# Mutating a nanobody against a Paraburkholderia DUF192 protein

The target is a DUF192 domain-containing protein from Paraburkholderia, possibly just one domain of it. The site combines strands and loops, rich in hydrophobic side chains, with an adjoining helical stretch. All structures and binding changes here come from computation, and none has been measured.

Target: MRARLVHRGEPTRIVVEVADKAIERMRGLLGRSRLDDDRALWLEPCNAVHTFGMRFPIDVVFIDRRGSVLSIHRNVARGRVLFCWRARAVLELCADAAQALRIEVGGKLVWRALT

Starting nanobody: QVQLQESGGGLVQAGGSLRLSCAASGRISRANIMGWYRQAPGKERELVATITSGGSTEYADSVRGRFTIARDNAKNTVYLQMNSLNPEDTAVYYCNARDFGGYRSDPTDYWGQGTQVTVSS

Folding the sequences together gives this model.
Amino acid sequence: MRARLVHRGEPTRIVVEVADKAIERMRGLLGRSRLDDDRALWLEPCNAVHTFGMRFPIDVVFIDRRGSVLSIHRNVARGRVLFCWRARAVLELCADAAQALRIEVGGKLVWRALT
Amino acid sequence: QVQLQESGGGLVQAGGSLRLSCAASGRISRANIMGWYRQAPGKERELVATITSGGSTEYADSVRGRFTIARDNAKNTVYLQMNSLNPEDTAVYYCNARDFGGYRSDPTDYWGQGTQVTVSS
């Protein structure tokens, strides 16, 4: 499902793909050397991801059940495992996008379905 | 499937130390997280310490500086060194392995049967 990423109540230019199974399809289907800077993946429920098999670095944001940012991992290389016990969702962005959007720990991230 | 065997629990006096071990058998993917959780009587199970296959660690605040988690990837074994134990550390300690298999997220949880740690005052 596609949705608009909302940061601190303000719509961003980022379109997120929402769902666990979309990641598996995207892994096999995209075969790409990059993720577009206006696209992201939103994984829910989720508190752990890995980057084995990834062809480019990404930003990884861990988010609690209320949409609060718990931790931000920037420019994550391939071959990493990331885990945040309290997280209930994960946002994956192209590298440096979290900084460009000014996403900070304690900030608020949610999504709104595109209709 | 992954099977977990814990050892090293027991009775110890306050201020003492224990080392827990947990061996994983069966096939586990290179992307995994192993760790320890504990549950005291009347309380919910809580995270104690975790370590990823890449070596990154997370600790509960209550054990930071006293407990150390380490792993031997060749043996798929995780260790918890528990120093400066106090009676509030008394609990059943559970080994956990989270195995991603063929997925990038949503790993499968495997649990040991638990080992009792009792700290006397």

Numbering runs sequentially along each chain, without an antibody scheme. Mutations are always in the binder, and the parent is the best design so far, initially the starting nanobody.

## T50R/R98P/P107Y

T50 in CDR2 rests on target F83. In CDR3, R98 hydrogen-bonds to target N47 and P107 has no steady contact. The prediction is that this mutant holds the target far less well than the parent.

It has no reliable pose to inspect. Arginine may crowd target F83, or proline may distort the base of CDR3.

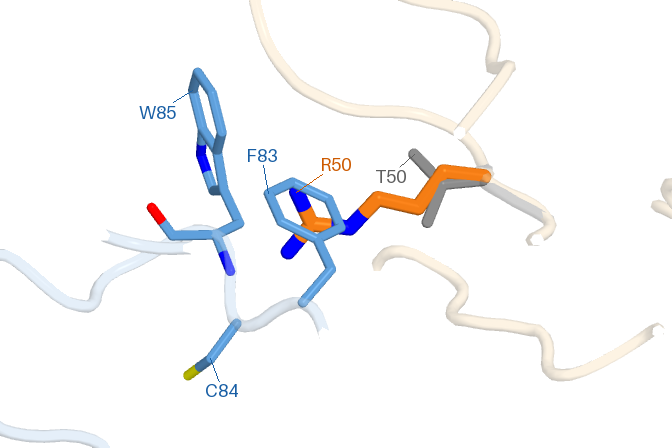
T50R on the parent's pose near target F83 and W85, with old side chains gray, new ones orange and target residues blue. The close-ups each come from a single predicted structure, whose polar contacts are dashed; the text goes by what most predictions agree on, which may be fewer bonds.

## T50N/Y103L/R104Y

T50 meets target F83, while CDR3 residues Y103 and R104 both make backbone hydrogen bonds with target H50. R104 also lies against target H50 and M54 and forms a salt bridge with target E92. Scored against the target, the mutant shows a large loss in predicted affinity.

The pose shifts. N50 keeps target F83, L103 moves to target L30 and F52, and Y104 only grazes target I23 and L30. Losing the bonds to target H50 probably unseats the loop.

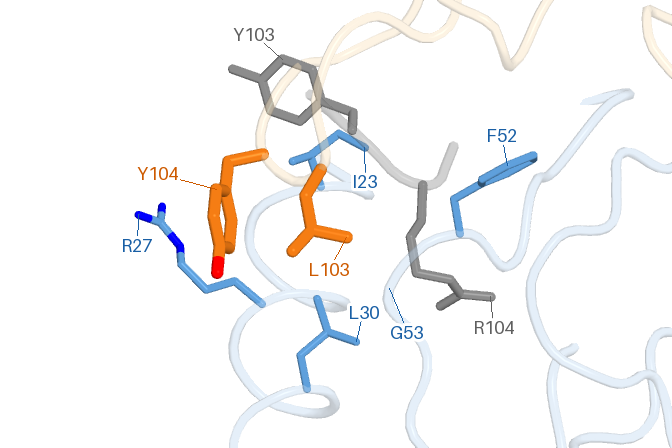
R104Y and Y103L near target I23, L30 and F52, with the parent laid onto the new pose.

## N32F/R104E

N32 in CDR1 brushes target V81, and R104 engages target H50, M54 and E92. The mutant's computed affinity trails the parent's.

F32 gains no closer contact, and E104 trades arginine's partners for target L30. An acid may be repelled by target E92, and the backbone bond to target H50 disappears too.

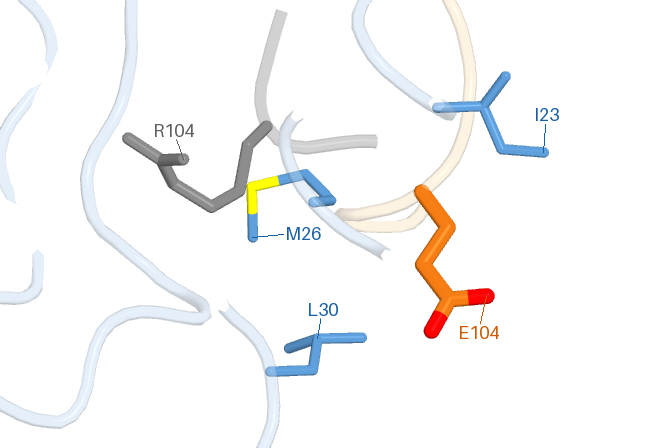
R104E near target M26 and L30, with the parent laid onto the new pose.

## R30Y/F100Y

R30 in CDR1 leans on target F52, and F100 in CDR3 nestles among target A48, V49, H50 and V81. In the model, this looks like a much worse binder than the parent.

No dependable pose emerges. A hydroxyl may be costly in the largely nonpolar surroundings of F100, though R30Y could also be responsible.

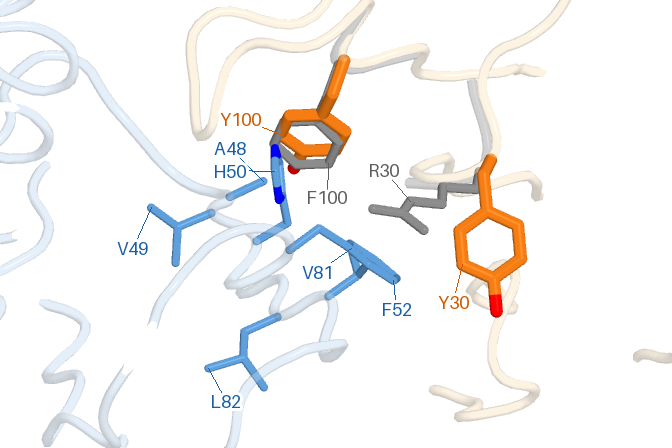
F100Y and R30Y with target A48, V49, H50, F52 and V81.

## E58Y/R98I/R104K

E58 in CDR2 skims target F83, C84 and W85. R98 bonds to target N47, and R104 to target H50 and E92. Predicted binding shows a large loss relative to the parent.

The model cannot place this mutant with confidence, so the cause is unclear. Keeping a positive charge at 104 is evidently not enough in this combination.

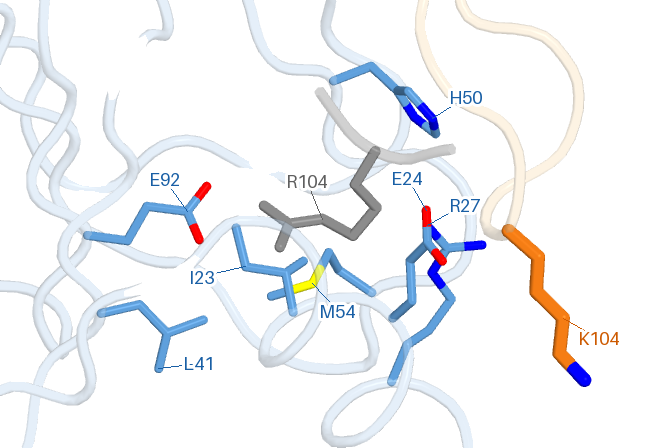
R104K on the parent's pose near target H50, M54 and E92.

## T50S/R104P

T50 touches target F83, and R104 combines its backbone bond to target H50 with the salt bridge to target E92. With both mutations in, the parent is predicted to be roughly matched, and it stays.

S50 still reaches target F83. Position 104 loses the salt bridge but keeps the backbone bond, presumably through proline's carbonyl. That suggests main-chain pairing matters more here than charge.

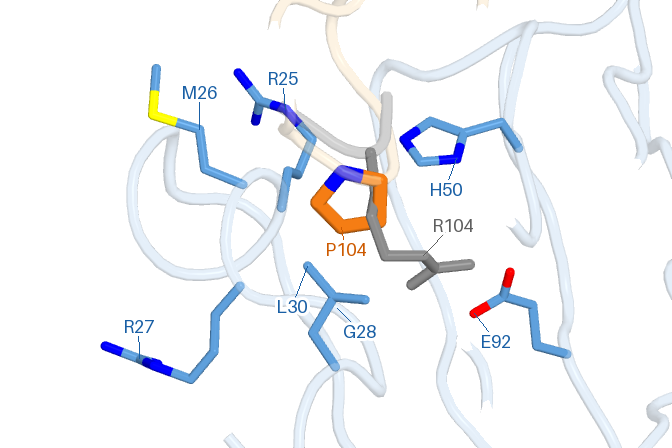
R104P with target M26, L30, H50 and E92.

## T52I/G102L

T52 in CDR2 sits against target V81, while G102 in CDR3 has no stable partner. According to the prediction, these mutations weaken the binder's hold.

I52 meets the same valine and L102 finds nothing, so the contacts don't explain the loss. Leucine might restrict the loop's shape.

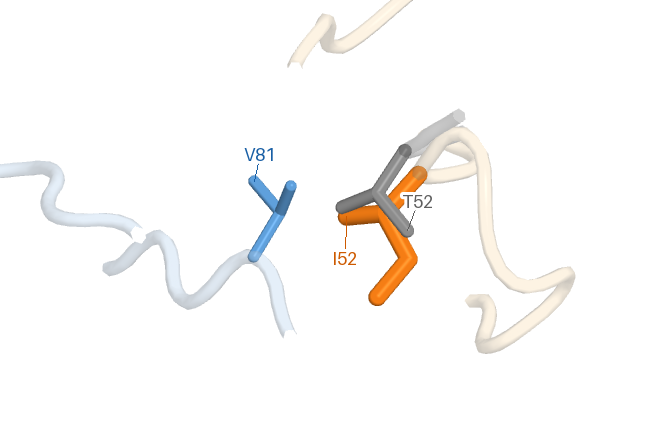
T52I beside target V81.

## F100L/S105Y

F100 contacts target A48, V49, H50 and V81, and S105 in CDR3 lightly touches target L43, C46, A48 and V49. Modelled affinity is essentially unchanged, so the parent stays.

L100 keeps target A48 and H50, adding a backbone bond to the latter, while Y105 reaches target M26, P45 and C46. These gains may offset the loss of the Y103 and R104 main-chain bonds to target H50.

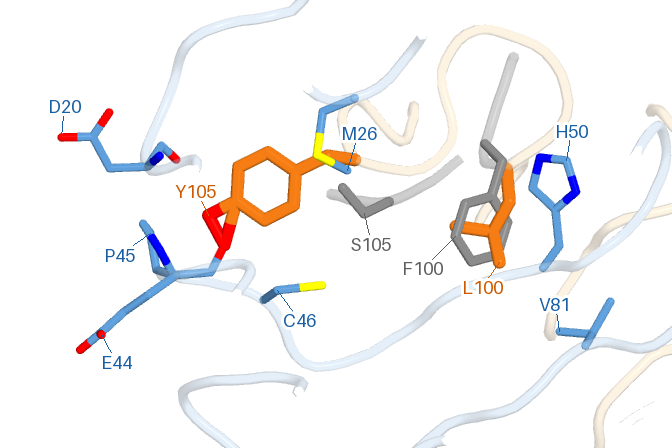
S105Y and F100L with target M26, P45, C46, H50 and V81.

## F100L/P107I

F100 spans target A48 to H50 and V81, whereas P107 lacks a steady contact. The predicted affinity falls short of the parent's.

L100 covers only target A48 and H50, and I107 adds nothing. Y103 and R104 again lose their main-chain bonds to target H50, now without compensation. Since both F100L mutants do this, the ring probably helps position CDR3.

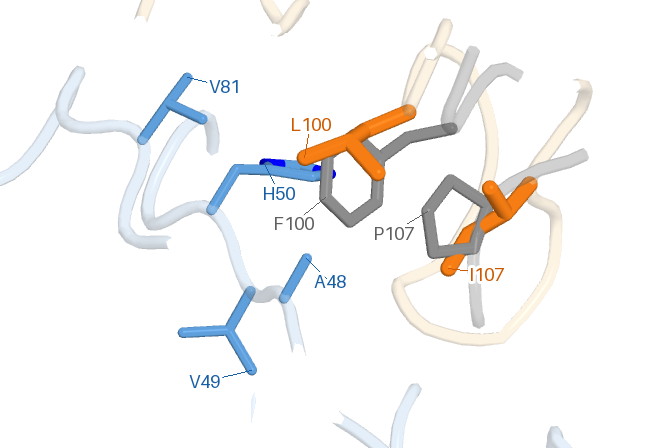
F100L and P107I with target A48, V49, H50 and V81.

## A31H/E58V/F100V

A31 in CDR1 fits against target H50 and F52, E58 skims the target around W85, and F100 sits between target A48 and V81. This mutant looks like a far weaker binder in the prediction.

Its pose is too uncertain to read. Histidine may be too large for alanine's space, and valine too small for phenylalanine's.

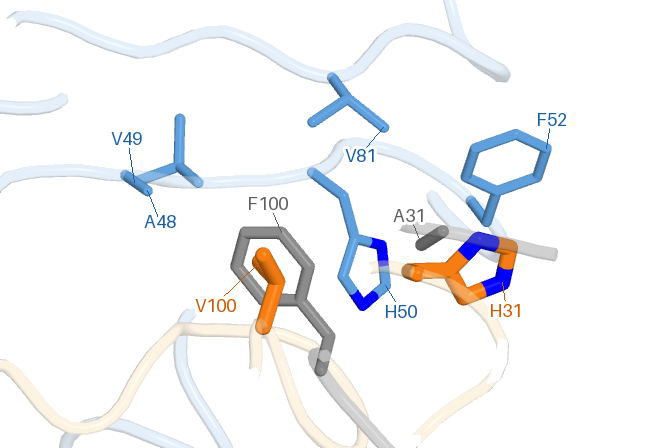
F100V and A31H with target A48, H50, F52 and V81.

## T52P/S53L

In CDR2, T52 rests on target V81 and S53 just grazes it. Computed binding comes out below the parent's.

P52 and L53 make the same contacts, which leaves the loss unexplained. Proline may strain the CDR2 turn.

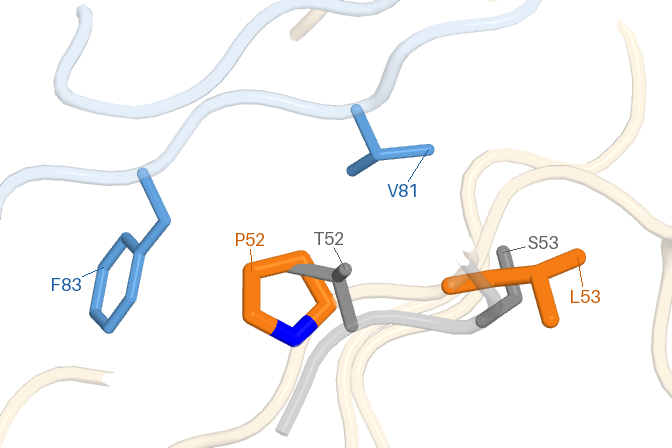
T52P and S53L near target V81 and F83.

## R30I/Y103F

R30 lies on target F52, and Y103 makes a backbone bond with target H50. If these mutations go ahead, the parent is expected to remain the better binder.

Both contacts survive, and F103 also meets target M26, so they offer no explanation. The lost charge or hydroxyl may matter indirectly.

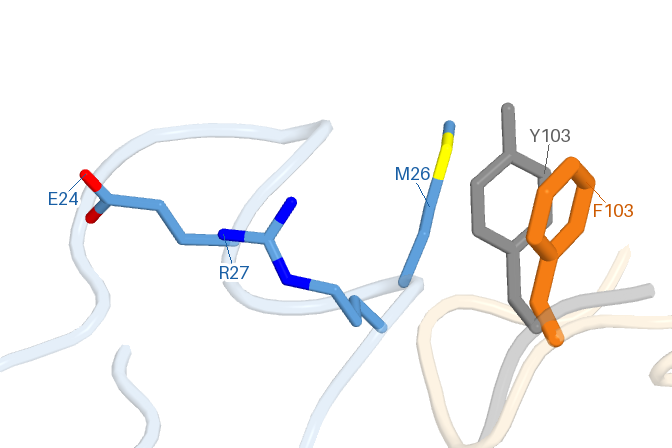
Y103F near target E24, M26 and R27.

## R98K/G102D

R98 hydrogen-bonds to target N47, and G102 has no lasting contact. The model says this pair makes the binder better at holding the target.

K98 gives up the hydrogen bond and lies against target F83, whose ring suits lysine's aliphatic stem. D102 has no steady partner but might influence the loop's shape, so neither mutation gets sole credit. R98K/G102D becomes the parent.

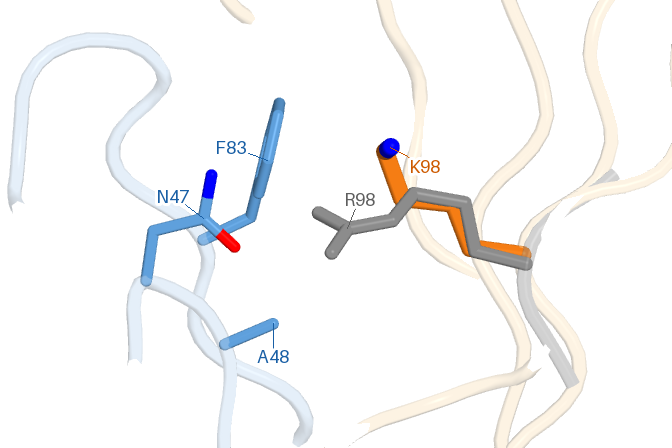
R98K with target N47, A48 and F83.

## A31V/Y103W

A31 fits against target H50 and F52. Y103 now touches target M26 as well as bonding to target H50. The mutant scores a large loss in predicted affinity.

V31 keeps alanine's partners and W103 adds target I23, but R30 comes off target F52. Extra bulk may displace CDR1, though this is a modest contact change for such a loss.

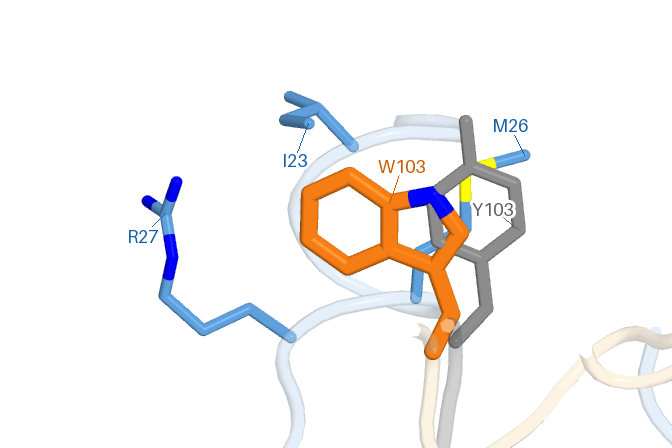
Y103W near target I23, M26 and R27.

## K98R/S105A/P107Y

In this parent, K98 lies on target F83, S105 hydrogen-bonds to the backbone of target R25, and P107 touches target A48. The mutant's modelled affinity trails the parent's by a wide margin.

R98 returns to target N47, A105 only brushes target C46 and A48, and Y107 finds no steady partner. Giving up all the original contacts together probably loosens CDR3.

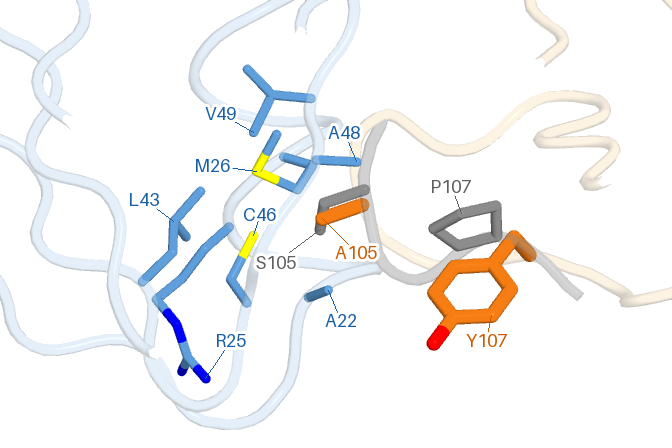
S105A and P107Y with target R25, C46 and A48.

## T50G/S105R

T50 rests on target F83, and S105 bonds to the backbone of target R25. By prediction, this looks like a poorer binder than the parent.

R105 bonds to the backbone of target E24 and R25 and contacts target M26, L43 and V49. However, G50 hardly reaches target F83, R104 exchanges target M54 for L30, and P107 leaves target A48. These disruptions appear to outweigh arginine's new contacts.

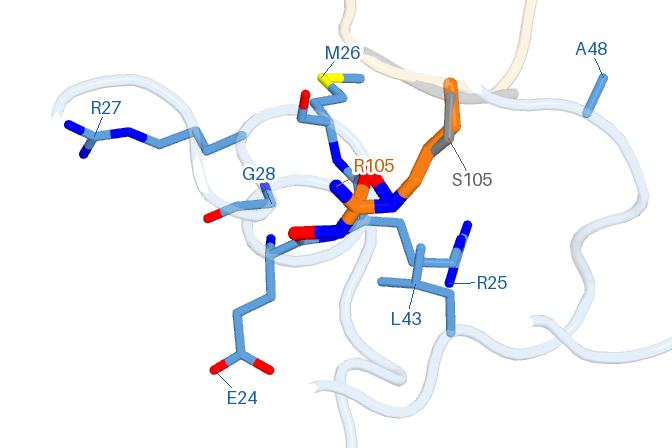
S105R with target E24, R25, M26 and L43.

## E58F/D106I/P107Y

E58 skims target F83, C84 and W85. D106 in CDR3 forms a salt bridge with target R25, and P107 touches target A48. Predicted binding shows a gain over the parent.

F58 has no steady contact. I106 trades the salt bridge for packing against target R25 and M26, Y107 hydrogen-bonds to target N47 and contacts both it and A48, and R104 adds target L30. Better nonpolar coverage plausibly helps, though no mutation is isolated. Both earlier P107Y mutants lacked K98 and fared badly, so tyrosine's value probably depends on its neighbours. These mutations are carried forward.

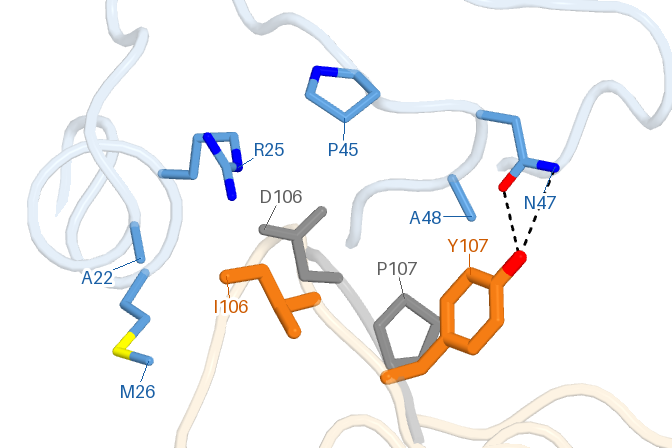
D106I and P107Y with target R25, M26, N47 and A48.

## What this target wants from a binder

The best design is E58F/R98K/G102D/D106I/P107Y, with a confidently modelled interface and better predicted binding than the start.

Final nanobody: QVQLQESGGGLVQAGGSLRLSCAASGRISRANIMGWYRQAPGKERELVATITSGGSTFYADSVRGRFTIARDNAKNTVYLQMNSLNPEDTAVYYCNAKDFGDYRSIYTDYWGQGTQVTVSS

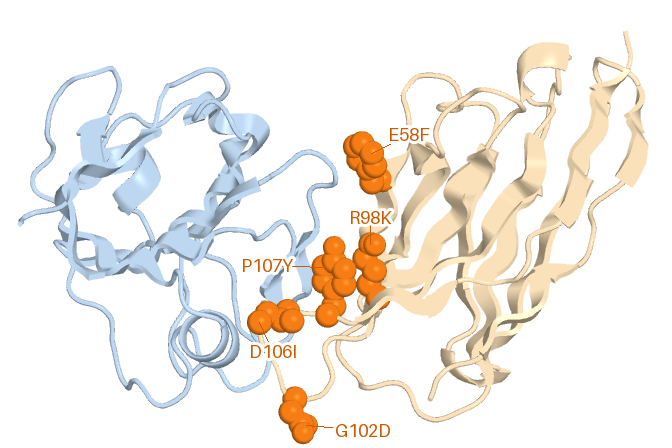
The final complex, with the target pale blue, the binder pale orange and the changed side chains as orange spheres.

The predictions favor a CDR3 whose backbone pairs with target H50 through positions 103 and 104, supported by phenylalanine at 100 against target A48, V49 and V81. Arginine at 104 adds a salt bridge to target E92, although proline is tolerated alongside T50S. The favored combination also has lysine at 98 on target F83, a serine hydroxyl at 105 for the backbone of target R25, a hydrophobic 106 against target M26, and tyrosine at 107 for target N47.

Around that loop, they favor keeping binder R30 and a small A31 by target F52, I33 and compact residues at 50 and 52 over target V81 and F83, and framework Y37 and L47 on target W85.

Avoid enlarging position 31, replacing Y103, or breaking the pairing with target H50 without compensation. These warnings all come from combined mutations, so they are firmer for the combinations than for any single residue.